The surface this nanobody covers is largely helical, with aromatic and aliphatic side chains lying among charged ones and loops alongside. It belongs to a Fis family regulatory protein from Desulfacinum hydrothermale, possibly a single domain of it. Every structure and effect described here is predicted, and none comes from measurement.

Target sequence: MVSGALWRDKRVVEKFTVRYVRDVLERTEGNVSRAAEMSGLTRAALQKIMRRYGIRSEDYRALSSHSRA

Starting nanobody: QVQLQESGGGLVQAGGSLKLSCTASGLTPSIIGMGWFRQIARKKREFVASIFTILDETNYLDSVKGRFIISRDDAKNTLYLQMNSLKPEDTAVYYCAALAPSPGSSPIRGYAYWGQGTQVTVSS

In silico complex, binder last:
């Protein structure tokens, strides 16, 4: 038996977690401190998730309409 | 769709301990985190503690750090809050909440599901 299985399906939790973090970064234009406040996470927790899933704050910066990476 | 039920509240003397439980049930979206909030009489609901499910990352209100411990039991779909060294200032209704963003809709809702609360009263 997988403990806590239905609401704790790891693949589904990962999918929604990544989506949630990307959404808060998009809405805060890559400002990690503001994204942490909006999400209800500490900055450290948010940064751990970003590192784990390869999410970079610079990809969400609102520079002159989409500067090259 | 997620239903949360708190229990474990009660009356306790200052310095004492209580352990709150929150059992999750119902049709579940993915819950990516859970937390405890409290409402002190005549004040707005304030954050107490949270846990993020895939990393077990915990966060605490500064005034409860070192005294309160959030944890979970995945087999029972239950979230806990161990409250030690309780102070009269901790008197409040404690609420369990689940962080479960809706896919494909408004992305930023934070905690979308809430229990009905359990009263904790700390006498001096």
């Amino acid at each position: 038996m997988v403990s806590g299985a239905l609401w704790r399906d790891k693949r589904v939790v990962e999918k929604f977690t990544v989506r949630y973090v990307r959404d808060v970064l998009e809405r805060t234009e890559g400002n990690v401190s503001r994204a942490a406040e909006m999400s209800g996470l500490t900055r450290a927790a948010l940064q751990k998730i970003m590192r784990r899933y390869g999410i970079r704050s610079e990809d969400y910066r609102a520079l002159s309409s989409h500067s090259r990476a | 769709q997620v239903q949360l039920q708190e229990s474990g509240g009660g009356l306790v003397q200052a310095g004492g301990s209580l352990k709150l439980s929150c059992t999750a049930s119902g049709l579940t979206p993915s819950i990516i985190g859970m937390g405890w909030f409290r409402q002190i009489a005549r004040k707005k609901r304030e954050f107490v503690a949270s846990i993020f499910t895939i990393l077990d990352e915990t966060n605490y209100l500064d005034s409860v750090k070192g005294r309160f411990i959030i944890s979970r039991d995945d087999a029972k779909n239950t979230l806990y809050l161990q409250m030690n060294s309780l102070k009269p200032e901790d008197t409040a209704v404690y609420y369990c909440a689940a962080l479960a963003p809706s896919p494909g809709s408004s992305p930023i809702r934070g905690y979308a599901y809430w229990g009905q609360g359990t009263q904790v009263t700390v006498s001096s």

Numbering is sequential along each chain. Initially, the binder's CDR1 loop rests on the target's Trp7, Phe16, Thr17 and Tyr20. CDR2 reaches the target's Leu41, Lys48 and Ile49, among others, while CDR3 covers Tyr20 and nearby residues. Each step mutates the binder and is compared with the template, the best design so far.

Step 1 changes Pro29 to Phe in CDR1 and Phe52 to Leu in CDR2. The proline has no steady contact, while Phe52 lies against the target's Leu41. Predicted binding is stronger, and this becomes the template. Phe29 now meets the target's Phe16, and Leu52 keeps the Leu41 contact. The new aromatic pairing may outweigh a few contacts lost elsewhere, though either mutation could be responsible.

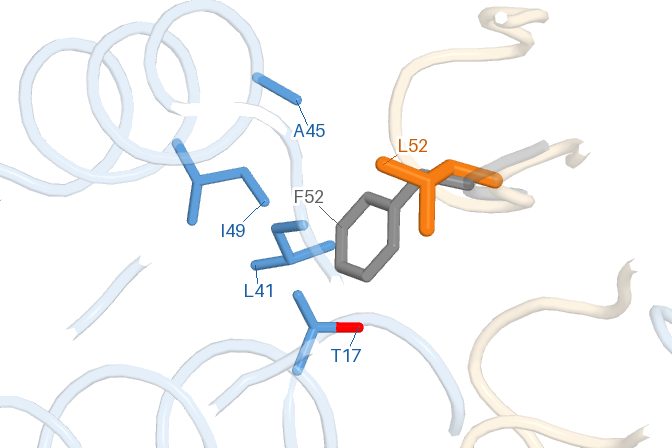
Phe52 to Leu near the target's Leu41, Ala45 and Ile49, with the old side chain gray, the new one orange and target residues blue. Here and below, any dashes link polar atoms that lie close in one sampled model; a bond that most other predictions lack is treated as absent in the text.

Step 2 makes Ile32 to Leu and Ile54 to Val. Ile32 touches the target's Phe16, Thr17 and Tyr20, and Ile54 its Glu14. The pair weakens predicted binding. Leu32 keeps the same partners and Val54 adds the target's Val13 and Thr17, but the binder's Phe29 leaves Phe16, which may cost more than the additions repay.

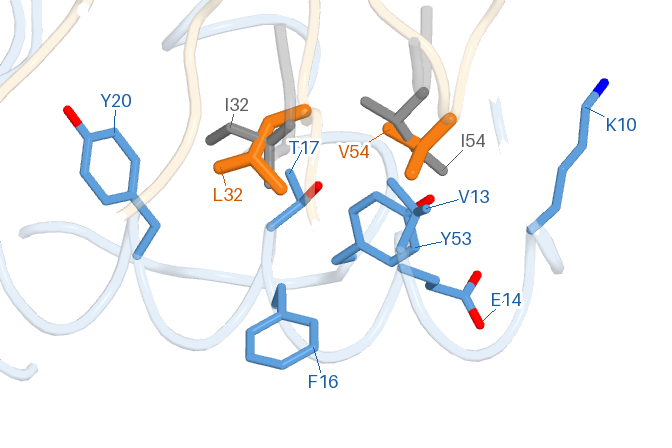
Ile54 to Val and Ile32 to Leu, with the target's Val13, Glu14, Phe16, Thr17 and Tyr20.

In step 3, the mutations are Ser30 to Asn and Pro103 to Ser. Ser30 sits against the target's Phe16, and Pro103 grazes its Arg27. Predicted binding is essentially unchanged, so the template stays. Asn30 still reaches Phe16 and Ser103 has no lasting partner, suggesting some tolerance at both positions.

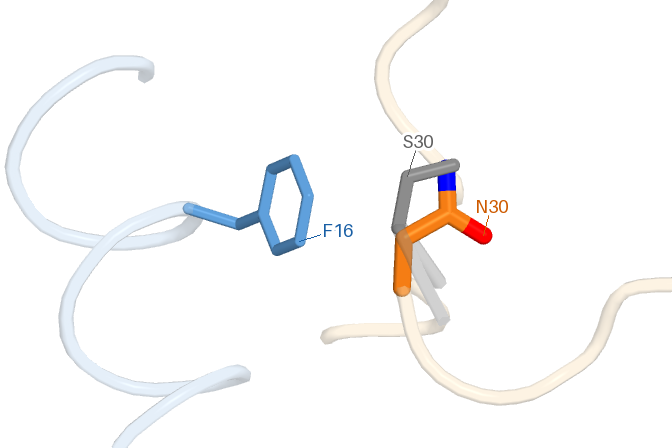
Ser30 to Asn beside the target's Phe16.

Step 4 pairs Leu52 to Val with Tyr111 to Ala. Leu52 contacts the target's Leu41, whereas Tyr111 only brushes its Gly40. Predicted binding is much weaker, with no reliable placement from which to read contacts. Valine may be too short for this hydrophobic patch, or the tyrosine may support CDR3's shape.

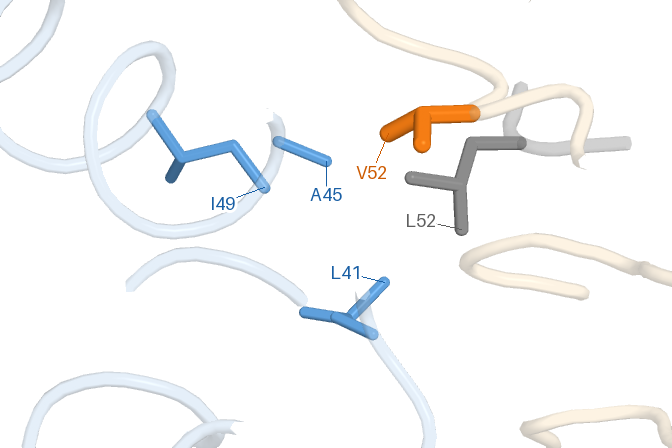
Leu52 to Val near the target's Leu41, Ala45 and Ile49.

Step 5 combines Leu55 to Met, Ser102 to Asn, Arg109 to Asp and Tyr111 to Lys. Leu55 nestles against the target's Ala45, Lys48 and Ile49. Arg109 forms a backbone hydrogen bond with the target's Gly40, which Tyr111 skims, and Ser102 has no steady partner. The result is far weaker predicted binding and an uncertain pose. Methionine may fit less well than branched leucine, and the altered charges could disturb CDR3.

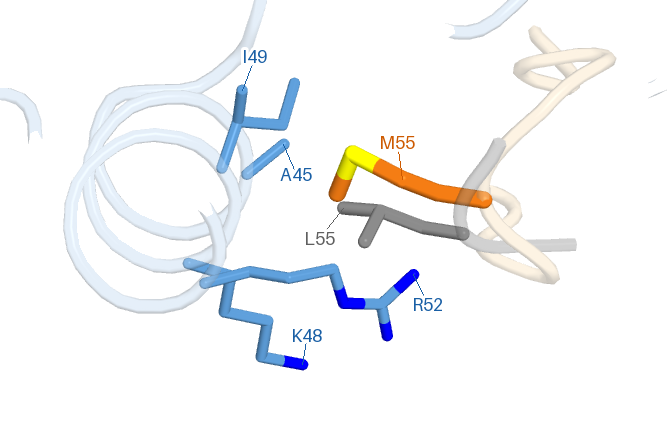
Leu55 to Met, overlaid on the earlier pose, with the target's Ala45, Lys48, Ile49 and Arg52.

Step 6 takes Phe29 to Pro, Ile54 to Phe, Leu55 to Ala and Tyr111 to Thr. The old residues touch, respectively, the target's Phe16, Glu14, the patch around Ile49 and, faintly, Gly40. Predicted binding becomes much weaker, and the complex is unresolved. Removing hydrophobic bulk from both CDR1 and position 55 is a plausible cause.

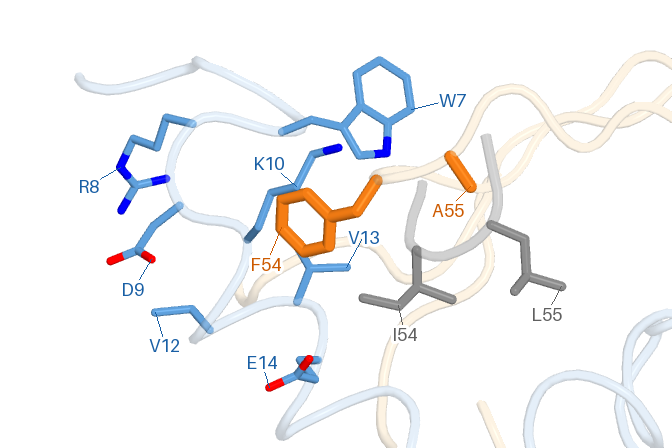
Ile54 to Phe and Leu55 to Ala, overlaid on the earlier pose, with target residues including Trp7, Val13 and Glu14.

Step 7 introduces Thr28 to Ser, Leu52 to Ser, Leu99 to Phe and Ala100 to Asn. On the target, Thr28 meets Leu6, Leu52 meets Leu41, and Leu99 meets Tyr20, which Ala100 just reaches. This variant is predicted to bind far more weakly and has no dependable pose. A small polar serine would cover Leu41 poorly, and the larger CDR3 residues may crowd Tyr20.

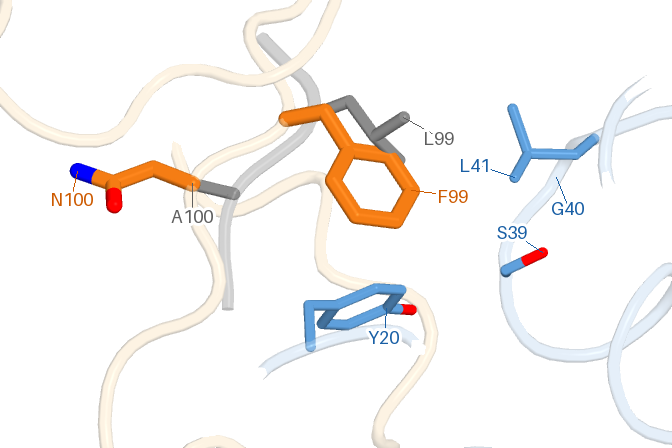
Leu99 to Phe and Ala100 to Asn, with the target's Tyr20, Ser39, Gly40 and Leu41.

For step 8, the mutations are Phe29 to Trp, Ile54 to Phe, Glu57 to Arg and Asn59 to Thr. The originals contact the target's Phe16, Glu14, Lys48 and Thr42, in that order, Glu57 through a salt bridge. Predicted binding is much weaker, with no convincing arrangement. Arginine would put a positive charge near Lys48, and the bigger rings may not fit.

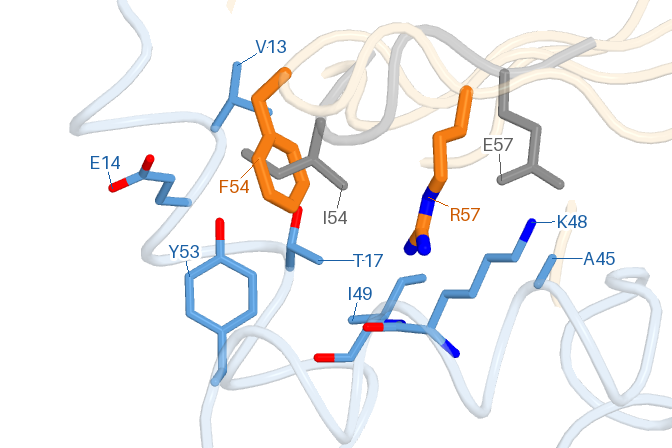
Ile54 to Phe and Glu57 to Arg, with the target's Val13, Glu14, Lys48 and Ile49.

Step 9 makes Thr28 to Ser, Leu55 to Val, Asn59 to Thr and Leu99 to Val. Their existing target partners are, respectively, Leu6, the Ile49 patch, Thr42 and Tyr20. Weaker predicted binding follows, without a trustworthy pose. Valine stays hydrophobic but may lack leucine's reach.

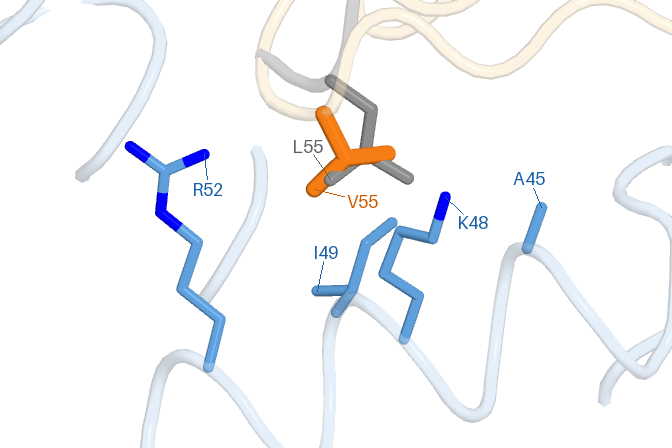
Leu55 to Val near the target's Ala45, Lys48, Ile49 and Arg52.

Step 10 changes Ile32 to Thr and Leu55 to Thr. Ile32 lies on the target's Phe16, Thr17 and Tyr20, and Leu55 on the Ile49 patch. Predicted binding weakens sharply, leaving the placement uncertain. Each threonine brings a hydroxyl to a largely nonpolar contact, where it may give up water without finding a partner.

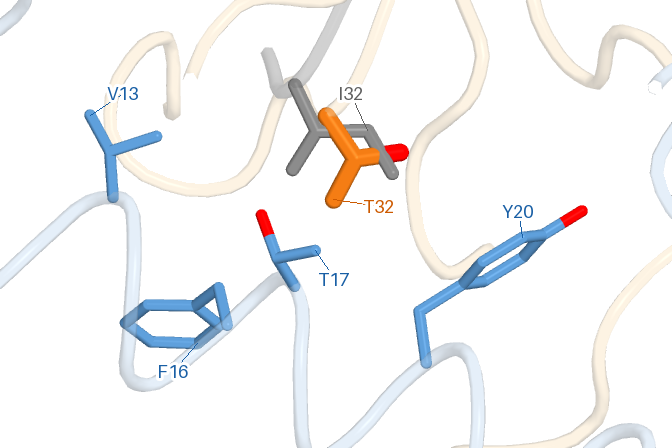
Ile32 to Thr among the target's Val13, Phe16, Thr17 and Tyr20.

Step 11 couples Leu55 to His with Tyr111 to Phe, replacing one residue on the target's Ile49 patch and another at the edge of Gly40. Predicted binding is far weaker, and no clear complex emerges. Since the tyrosine loses only its hydroxyl, the flat, polar histidine is the likelier cause, though this is unproven.

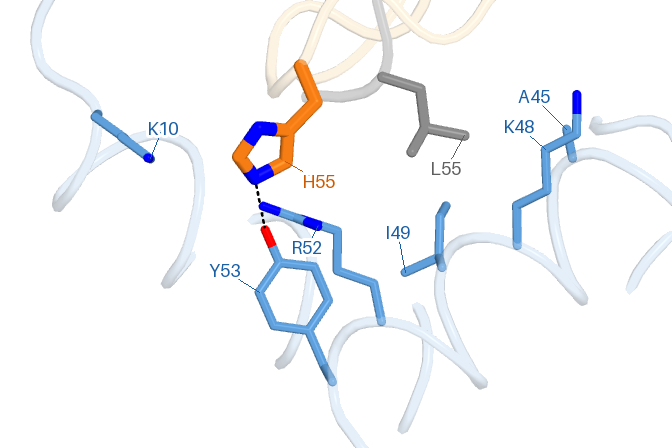
Leu55 to His, with the target's Lys48, Ile49, Arg52 and Tyr53.

Step 12 brings Gly33 to Val, Thr53 to Val, Ile54 to Val and Ile108 to Gly. Thr53 touches the target's Trp7 and Val13, and Ile54 its Glu14, while the other two have no steady contact. Stronger predicted binding makes this the new template. Val53 keeps Val13, and Val54 spans the target's Val13, Glu14 and Thr17. Val33 grazes the target's Leu41, and Gly108 its Tyr20, Met38 and Ser39. The binder's Leu52 shifts from Leu41 to Ala45 and Ile49, and Leu55 gains Arg52. CDR2 seems better seated, but Val54 also appears in step 2, so its value may depend on its neighbors.

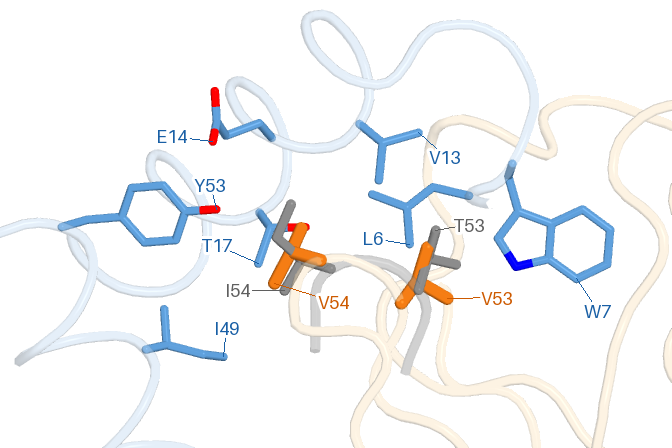
Ile54 to Val and Thr53 to Val, with the target's Trp7, Val13, Glu14 and Thr17.

Step 13 applies Ile31 to Trp, Leu55 to Asp, Leu99 to Ser and Pro103 to Tyr. Ile31 brushes the target's Val13, Leu55 contacts its Lys48, Ile49 and Arg52, Leu99 rests on its Gly40, and Pro103 has no regular partner. Predicted binding is much weaker, with no settled pose. Aspartate might seem suited to lysine and arginine, but leucine probably uses their nonpolar stems along with Ile49.

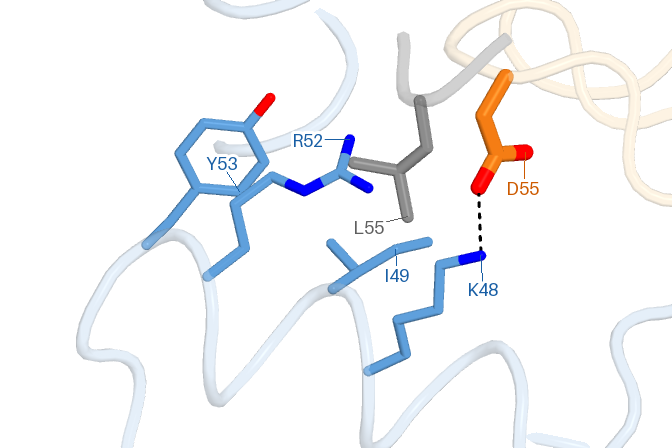
Leu55 to Asp near the target's Lys48, Ile49, Arg52 and Tyr53.

Step 14 tries Phe29 to Tyr and Gly108 to Leu. Phe29 lies against the target's Val12 and Phe16, while Gly108 lightly touches its Tyr20, Met38 and Ser39. Little changes in predicted binding, and the template is retained. Tyr29 keeps both partners, so a similar ring appears to serve. Leu108 only skims Met38, and the binder's Pro107 loses three partners at no evident net cost.

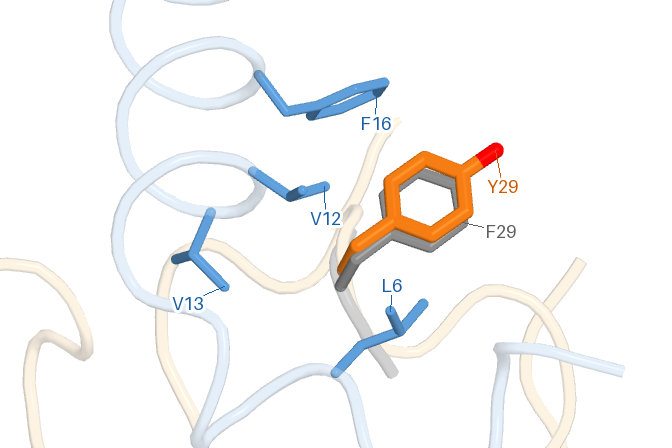
Phe29 to Tyr, with the target's Leu6, Val12, Val13 and Phe16.

Step 15 comprises Phe29 to Gln, Val53 to Glu, Leu99 to Phe and Gly110 to Thr. Phe29 covers the target's Val12 and Phe16, Val53 its Val13, and Leu99 its Gly40, which Gly110 just reaches. The model predicts far weaker binding and cannot place the nanobody reliably. Glutamine and glutamate are probably poor partners for these hydrophobic side chains.

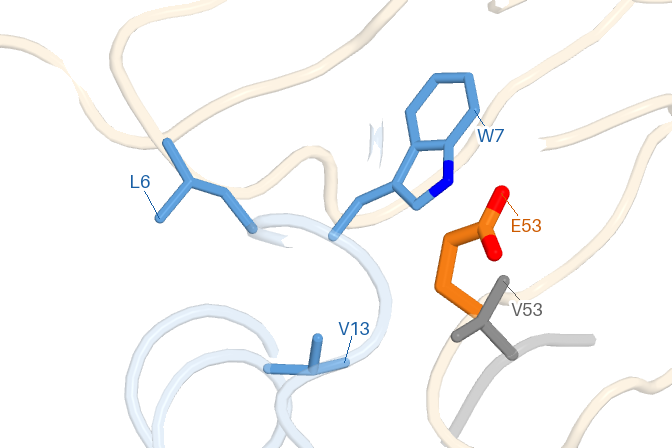
Val53 to Glu beside the target's Leu6, Trp7 and Val13.

Step 16 makes Thr28 to Ser and Asp56 to Ile, neither old residue having a steady contact in this template. Predicted binding is much weaker. Ser28 brushes the target's Ala5, Leu6 and Arg8, and Ile56 finds no partner, which explains little. Elsewhere, the binder's Phe29 loses the target's Phe16 and Pro107 loses Met38, hinting at shifted loops.

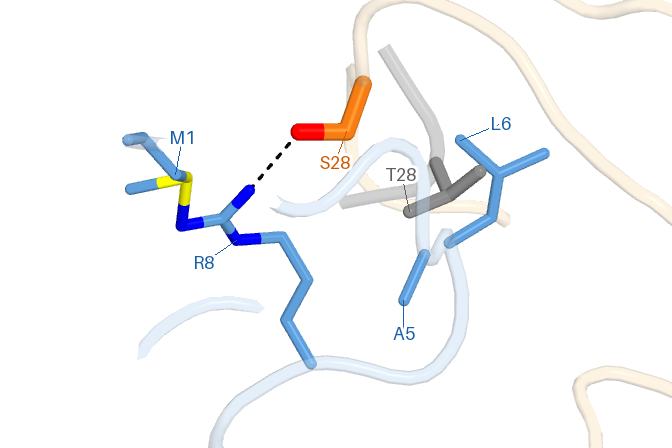
Thr28 to Ser near the target's Met1, Ala5, Leu6 and Arg8.

Step 17 joins Ile32 to Leu with Glu57 to Asp. Ile32 contacts the target's Phe16, Thr17 and Tyr20, and Glu57 forms a salt bridge with its Lys48. Predicted binding is stronger, and both mutations are kept. Leu32 trades Phe16 for the target's Leu41, and the shorter Asp57 preserves the bridge. The binder's Leu99 also gains Leu41, and Gly108 makes a backbone hydrogen bond to the target's Glu37, although Pro107 loses some contacts. Fuller coverage of Leu41 may explain why Leu32 fares differently here than in step 2, but its effect is not isolated.

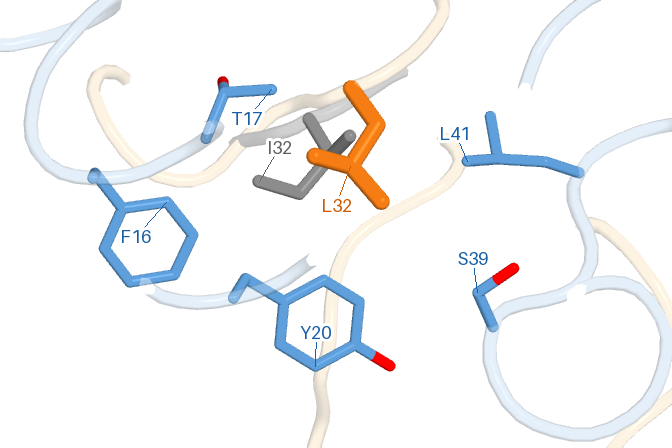
Ile32 to Leu, with the target's Phe16, Thr17, Tyr20 and Leu41.

The best design combines steps 1, 12 and 17. Its predicted binding is far stronger than the starting nanobody's, and its modelled interface is moderately confident.

Final nanobody: QVQLQESGGGLVQAGGSLKLSCTASGLTFSILVMGWFRQIARKKREFVASILVVLDDTNYLDSVKGRFIISRDDAKNTLYLQMNSLKPEDTAVYYCAALAPSPGSSPGRGYAYWGQGTQVTVSS

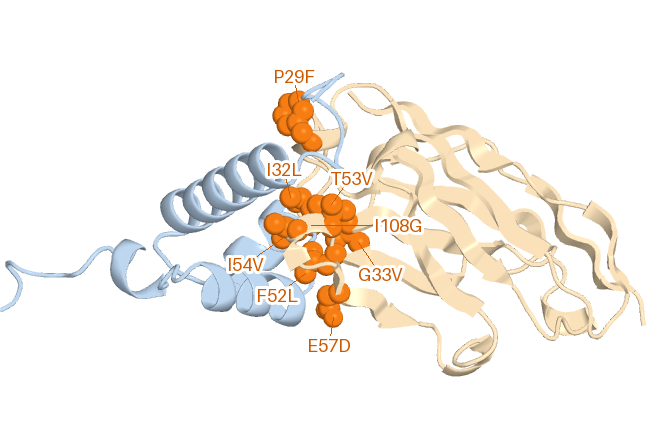
The whole final complex, with the target pale blue, the binder pale orange and side chains that differ from the start as orange spheres.

For this target, the predictions favor a mostly hydrophobic binder surface, though all the evidence comes from grouped mutations. Binder position 29 suits Phe or Tyr against the target's Val12 and Phe16, and position 32 suits Leu or Ile against its Thr17 and Tyr20. The binder's Ile31, Met34 and nearby framework enclose the target's Trp7.

In CDR2, the favored residues are leucines at 52 and 55 around the target's Ile49, compact valines at 53 and 54, and an acid at 57 facing its Lys48. In CDR3, Leu99 covers the target's Gly40 and Leu41, Pro101 meets its Phe16 and Tyr20, and Gly108 bonds through the backbone to its Glu37.

The predictions argue against polar replacements at these hydrophobic contacts, a bulky ring at 54 and a positive charge at 57. Every variant that replaces Leu55, Leu99, Tyr111 or Thr28 is predicted to bind more weakly, so even lightly contacting positions deserve caution.